Scientist: The target is a bacterial DUF1330 domain-containing protein, with this sequence: MDVVNHLYPTQSRITALLADDSADRVVMLNLLKFRDKAEYPDGRASDLSGREAYNLYGTAMKAIVENNGGRVVFGGDIASTVIGEVGQLWDTCVLVEYPSAAAFATLVVSPEVLEAGVHRAAGLEGQLLLRVAQRDAILS

The starting minibinder has this sequence: SEQAAAERRFIANAAKMAKEHENMVKSASLKLARSVLDLSKMFLKIAKNLYAGSKENKKGFKKLIKQYKKLIKMLKKRIKKLQ

Co-folded model of the target and the binder:
Amino acid sequence: MDVVNHLYPTQSRITALLADDSADRVVMLNLLKFRDKAEYPDGRASDLSGREAYNLYGTAMKAIVENNGGRVVFGGDIASTVIGEVGQLWDTCVLVEYPSAAAFATLVVSPEVLEAGVHRAAGLEGQLLLRVAQRDAILS
Amino acid sequence: SEQAAAERRFIANAAKMAKEHENMVKSASLKLARSVLDLSKMFLKIAKNLYAGSKENKKGFKKLIKQYKKLIKMLKKRIKKLQ
């Protein structure tokens, strides 16, 4: 099974999130792959690693998420594959909870998130972003 | 229909976003204005595509298209001023 990381959602996927009618809270599973060295889209010089640049975004985004009804549920580095095989392992896993799918979609395009997003663009090589439905019990 | 309802929700959310972006244009930095411009062009393209396929919400999409065209014009003017 091939895995393809991207930086941004497709137009159809962002459209569906903005049209979503669910009031259920959503968890977004982020599987992040950092660049070795930060590469800012505006061409500015930087001595930061990709991870260091992404962390500037992550710090800002955590505060923004918390101020808008969400929370960072979990963040940790991916150490190894225990079961399965992927061609290239991600660096970091982050779980972020939002009030709804539409709230997520509107927040990530807000001016404050777009402003912080320069650091995400500089640090992130690519990712998977998976929408997870939150459950009270396993296998519901 | 379920599709018509989904279209109305998209229109409402996109219009709200466009309004929020319009409100920030006069104070936007060059980098922010360029980012919002790229995003606005994407939503204009989406709105035009949905307009073409909509049976019940063509008026809503037409209004949304006009709103995004206005926003893009404002952003281009802001960017030109800041360059």

All structures and binding outcomes here are computed, not measured.

Is A6E predicted to improve binding, or is it a liability?

Colleague: It's a predicted liability. Ala6, on the binder's first helix, only grazes the target's Ala19. With glutamate there, the binder cannot be placed reliably, so there are no new contacts to interpret. One possibility is that a negative charge is unwelcome near the target's Asp20 and Asp21. The starting design stays.

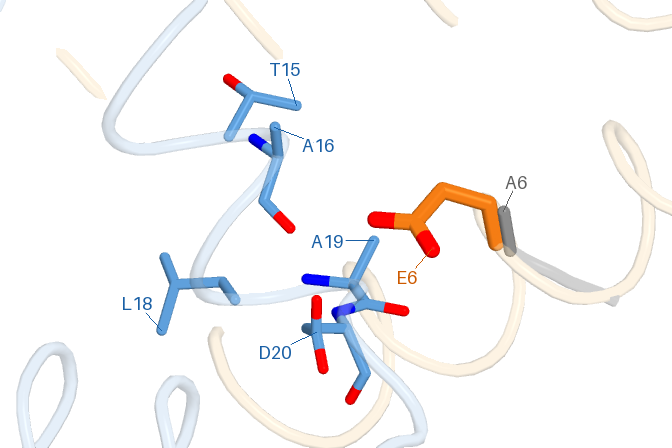
A6E laid onto the earlier design's pose near target Ala19 and Asp20, with the old side chain gray, the new one orange and target residues blue. These views use one predicted model apiece and draw its polar contacts as dashes; some don't hold up in repeat predictions, and the text doesn't count them.

Scientist: Is M17I bad news for binding?

Colleague: No, it's very good news, with a large predicted gain. Met17, on the first helix, rests against the target's Leu18, Thr106 and Val109, and isoleucine keeps those partners. Binder Asn13 also settles against target Leu18, while binder Leu32 loses touch with target Glu115. The compact, branched isoleucine probably fits this mostly nonpolar patch with less flexibility to give up. This becomes the best design so far.

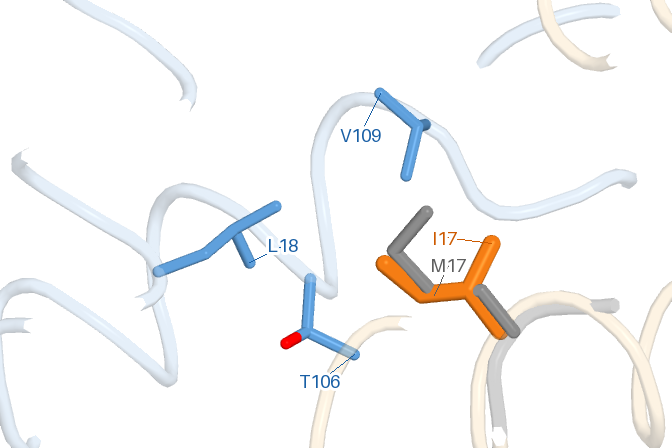
M17I with target Leu18, Thr106 and Val109.

Scientist: Should I worry that F10N might wreck binding?

Colleague: Yes, binding is predicted to worsen sharply. Phe10, on the first helix, lies against the target's Thr15 and Leu18. The asparagine design has no dependable bound arrangement, but a small polar amide is unlikely to replace the nonpolar surface that the ring offers them. Phe10 stays.

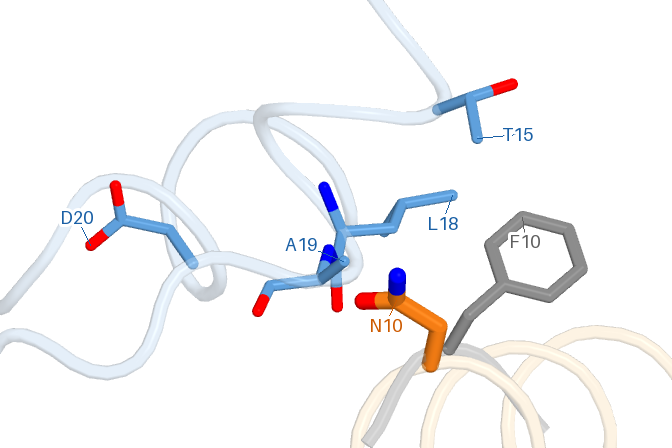
F10N laid onto the earlier design's pose, with target Thr15, Leu18, Ala19 and Asp20.

Scientist: In which direction does K45L push binding?

Colleague: Steeply downward, in the prediction. Lys45, on the binder's second helix, only brushes the target's Gln11, and the leucine design cannot be positioned with confidence. So faint a contact doesn't explain so large a loss, though this spot at the edge of the interface may prefer a polar side chain. The mutation is dropped.

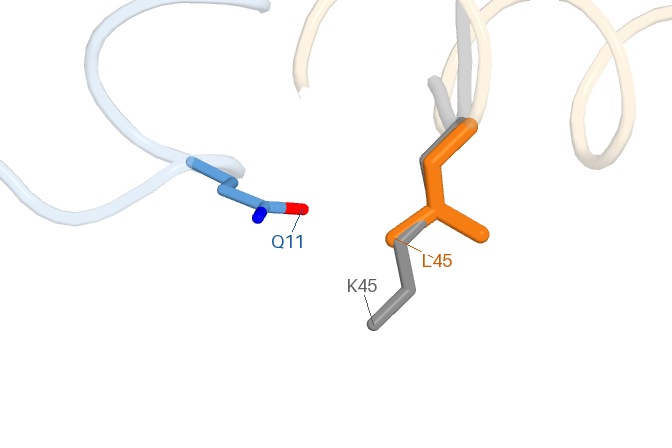
K45L laid onto the earlier design's pose, with target Gln11.

Scientist: Does the binder bind the target better with N13A?

Colleague: No, it's predicted to bind far worse. Asn13, on the first helix, hydrogen-bonds to the backbone of the target's Leu18. Alanine still touches Leu18 but cannot make that bond, and binder Ile17 loses contact with target Thr106. Elsewhere, binder Arg9 gains a salt bridge to target Asp21, and binder Lys31 and Met42 reach target Val118 and Ile14, respectively. These additions don't compensate, which suggests that the backbone bond is an anchor. Asn13 stays.

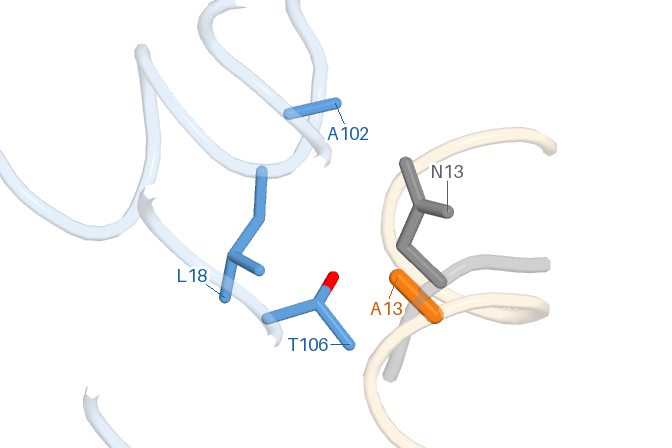
N13A with target Leu18, Ala102 and Thr106.

Scientist: Compared with the best design so far, has binding improved in the I46P version?

Colleague: No, predicted binding has declined greatly. Ile46, on the second helix, sits against the target's Gln11 and Thr15, and with proline no trustworthy complex emerges. Proline lacks the backbone amide hydrogen that a helix relies on, so it may distort the helix as well as remove the isoleucine's packing. Ile46 is kept.

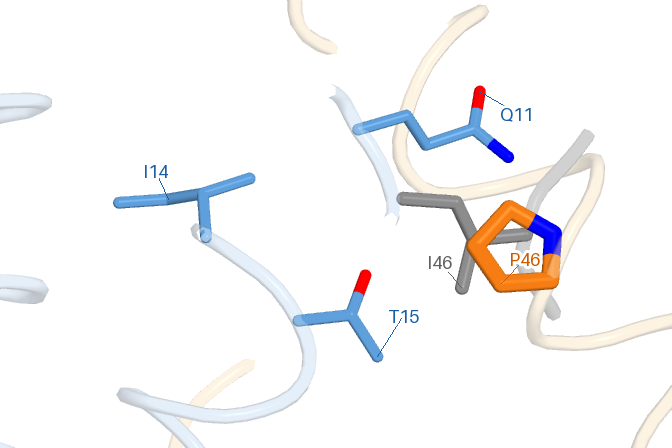
I46P with target Gln11, Ile14 and Thr15.

Scientist: Does L39M improve binding, or is it a liability?

Colleague: It's predicted to be a serious liability. Leu39, on the second helix, meets the target's Val109. Methionine does too, and binder Leu32 even regains its contact with target Glu115, so the contacts don't account for the loss. Leucine's branched shape may simply fit better than a flexible, unbranched chain. Leu39 stays.

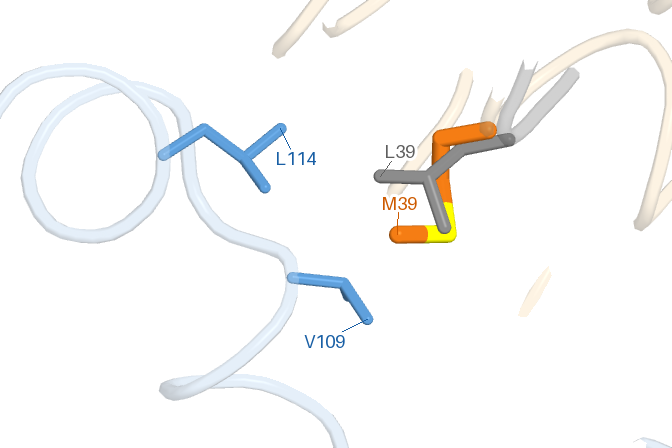
L39M with target Val109 and Leu114.

Scientist: Would K31T be bad news for binding?

Colleague: No, the prediction is good news. In the best design so far, Lys31 on the second helix only skims the target's Pro41, Asp42 and Val118. Threonine hydrogen-bonds to Asp42 and rests against Val118, and binder Leu32 picks up target Glu115 again. The shorter side chain may sit more comfortably here, and removing a positive charge near the target's Arg44 may help. K31T is carried forward with M17I.

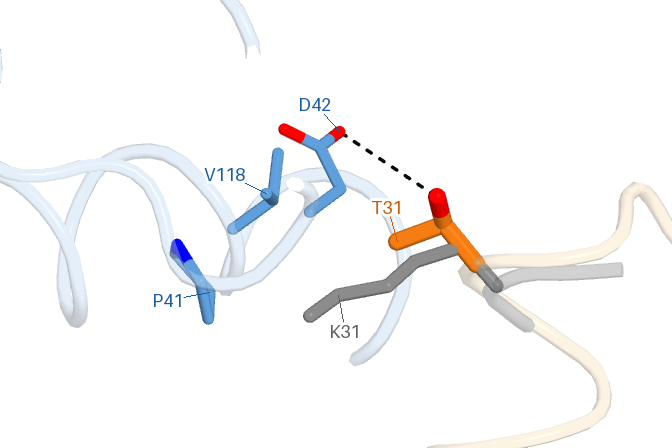
K31T with target Pro41, Asp42 and Val118.

Scientist: Is there reason to worry that K45D might wreck binding?

Colleague: No, it seems to leave predicted binding alone. Where the binder's lysine hardly reaches the target's Gln11, aspartate forms a hydrogen bond to it, with no net benefit. Since either charge is tolerated and leucine is not, polarity appears to matter more here than the sign of the charge. Lys45 remains.

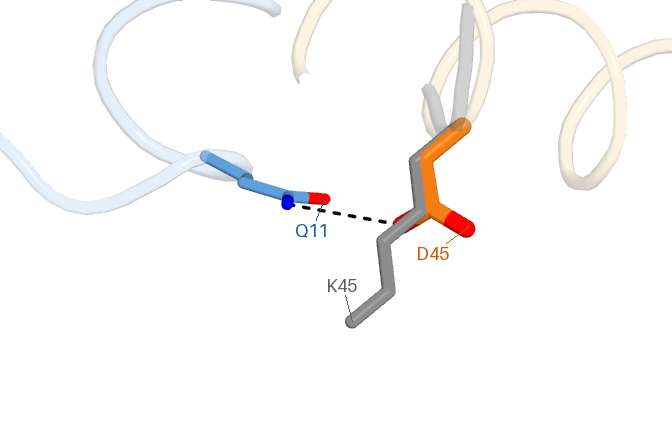
K45D with target Gln11.

Scientist: Which way does A6R push binding?

Colleague: Nowhere; computed binding stays put. Arginine, like alanine, makes only glancing contact with the target's Ala19. A long side chain evidently fits at binder position 6, which supports the idea that glutamate's trouble is its charge. Ala6 is kept.

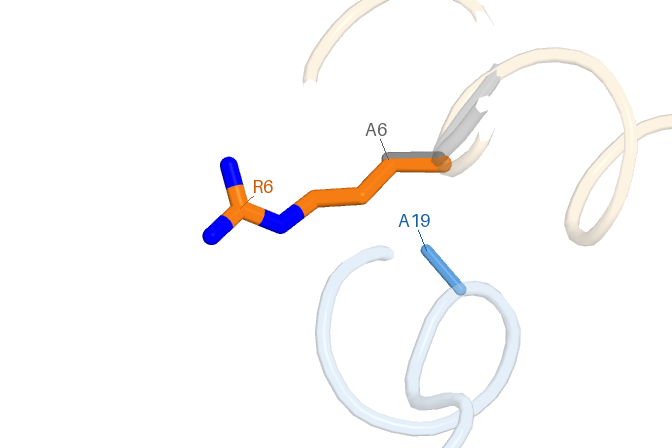
A6R with target Ala19.

Scientist: Does the binder hold the target better with I17Y?

Colleague: No, worse, according to the prediction. Tyrosine keeps isoleucine's contacts with the target's Leu18, Thr106 and Val109, and hydrogen-bonds to both the backbone and the side chain of Thr106. Binder Arg9 gains a salt bridge to target Asp21, binder Ser29 a hydrogen bond to target Glu115, and binder Leu39 a contact with target Leu114. Binder Met42, however, loses target Gln11. The bulky ring may shift how the helices sit, and added contacts need not mean a better fit. Ile17 stays.

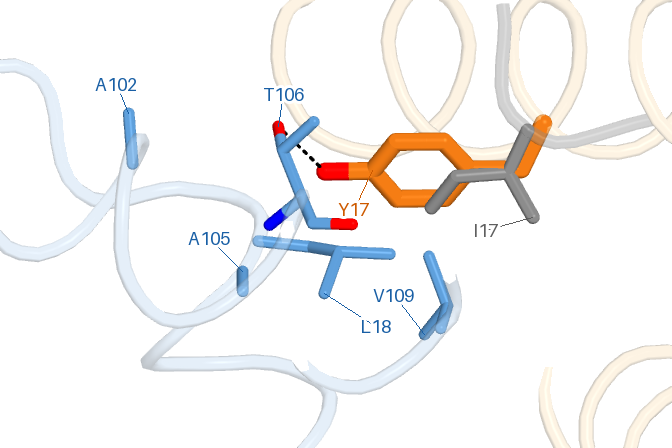
I17Y with target Leu18, Ala102, Ala105, Thr106 and Val109.

Scientist: Against the best design so far, does the M24A version show improved binding?

Colleague: No, modelled binding is on a par. Met24, on the first helix, leans on the target's Pro111, and alanine still reaches it. The far end of the methionine therefore seems to contribute little. With nothing gained, Met24 remains.

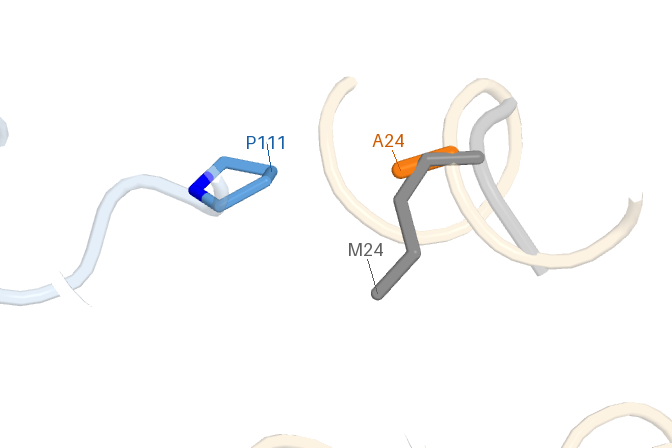
M24A with target Pro111.

Scientist: Is V36M an improvement for binding, or a liability?

Colleague: It's a predicted improvement. Val36, on the second helix, only grazes the target's Leu114, and the same is true of methionine, so the local contacts don't explain the gain. Elsewhere, binder Phe43 now meets target Val109, which may reflect a small adjustment in how the helix settles. V36M joins the best design so far.

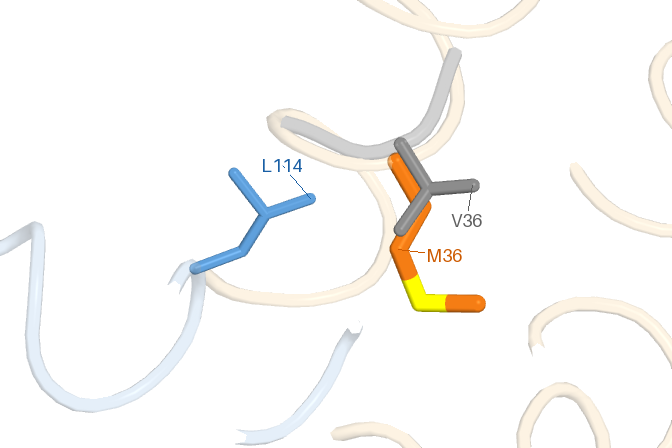
V36M with target Leu114.

Scientist: Does T31Y spell bad news for binding?

Colleague: No, it's predicted to be neither good nor bad. Binder Thr31 hydrogen-bonds to the target's Asp42 and nestles against Asp42 and Val118. Tyrosine gives up the bond but spreads across target Pro41, Asp42, Gly117 and Val118, while binder Phe43 loses target Val109. The broader packing may roughly offset those losses. Thr31 stays.

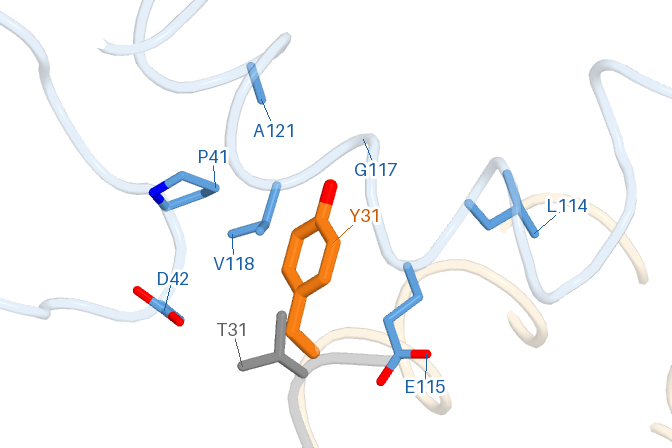
T31Y with target residues including Pro41, Asp42, Gly117 and Val118.

Scientist: Should I be worried about T31D wrecking binding?

Colleague: No, binding is expected to stay about the same. Aspartate keeps the contact with the target's Val118 and trades the hydrogen bond to Asp42 for a salt bridge with the target's Arg44. Binder Arg9 also pairs with target Asp21. But the new negative charge lies close to that of Asp42, so attraction and repulsion may cancel. Thr31 is retained.

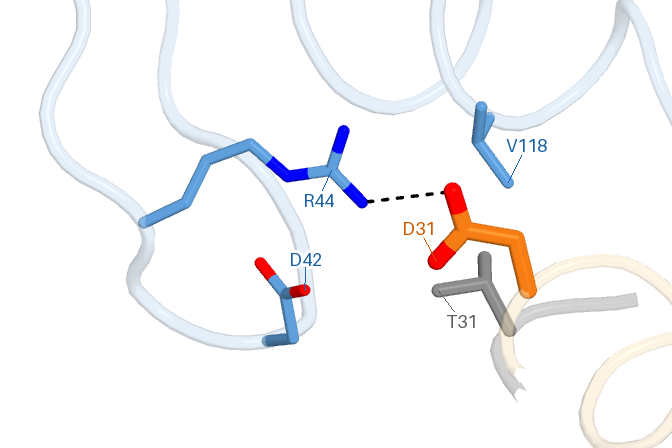
T31D with target Asp42, Arg44 and Val118.

Scientist: In which direction does A6K move binding?

Colleague: In neither; predicted binding holds level. Lysine just brushes the target's Ala19, as alanine does. Like arginine, it is tolerated at binder position 6 but forms no salt bridge with the target's nearby aspartates. Ala6 stays.

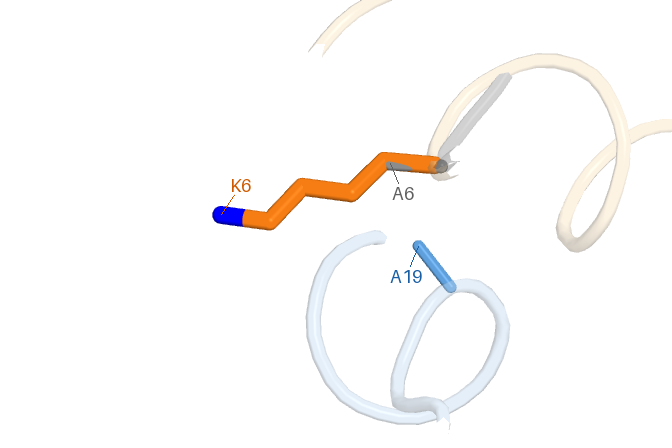
A6K with target Ala19.

Scientist: Which design is best overall?

Colleague: The M17I+K31T+V36M design, which has a confidently modelled interface and is predicted to bind far better than the start. Its sequence is: SEQAAAERRFIANAAKIAKEHENMVKSASLTLARSMLDLSKMFLKIAKNLYAGSKENKKGFKKLIKQYKKLIKMLKKRIKKLQ

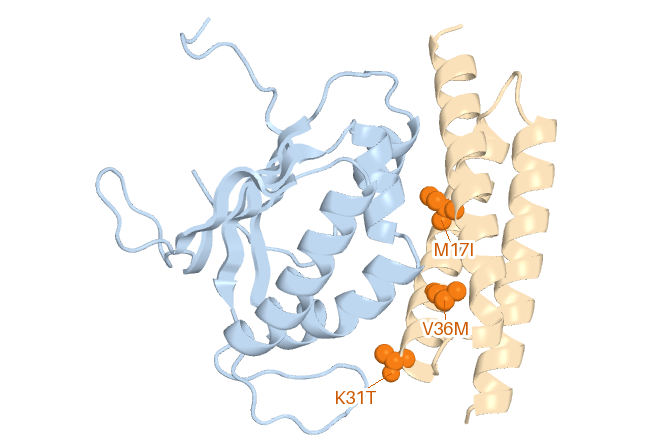
The whole final complex, with the target pale blue, the binder pale orange and the M17I+K31T+V36M side chains as orange spheres.

Scientist: What does this target want from a binder?

Colleague: The predictions favor well-shaped nonpolar side chains over the target's helical surface around Thr15, Leu18, Thr106 and Val109. On the binder, that means phenylalanine at 10, isoleucine at 17, leucine at 39 and isoleucine at 46, with Asn13 bonding to the backbone of target Leu18. Binder Arg9 and His21 also bond to the target's backbone, and Leu32, Met42 and Phe43 add packing, though no mutation tests their importance.

Toward the edges, the predictions favor methionine over valine at binder position 36 and threonine over lysine at 31, where tyrosine and aspartate do about as well as threonine. Position 24 accepts alanine, position 45 accepts lysine or aspartate, and position 6 accepts alanine or a positive side chain.

They argue against glutamate at 6, leucine at 45, proline at 46, and giving up the ring at 10 or the amide at 13. They also disfavor methionine at 17 or 39 and tyrosine at 17, where touching the same target residues seems to count for less than having a shape that fits.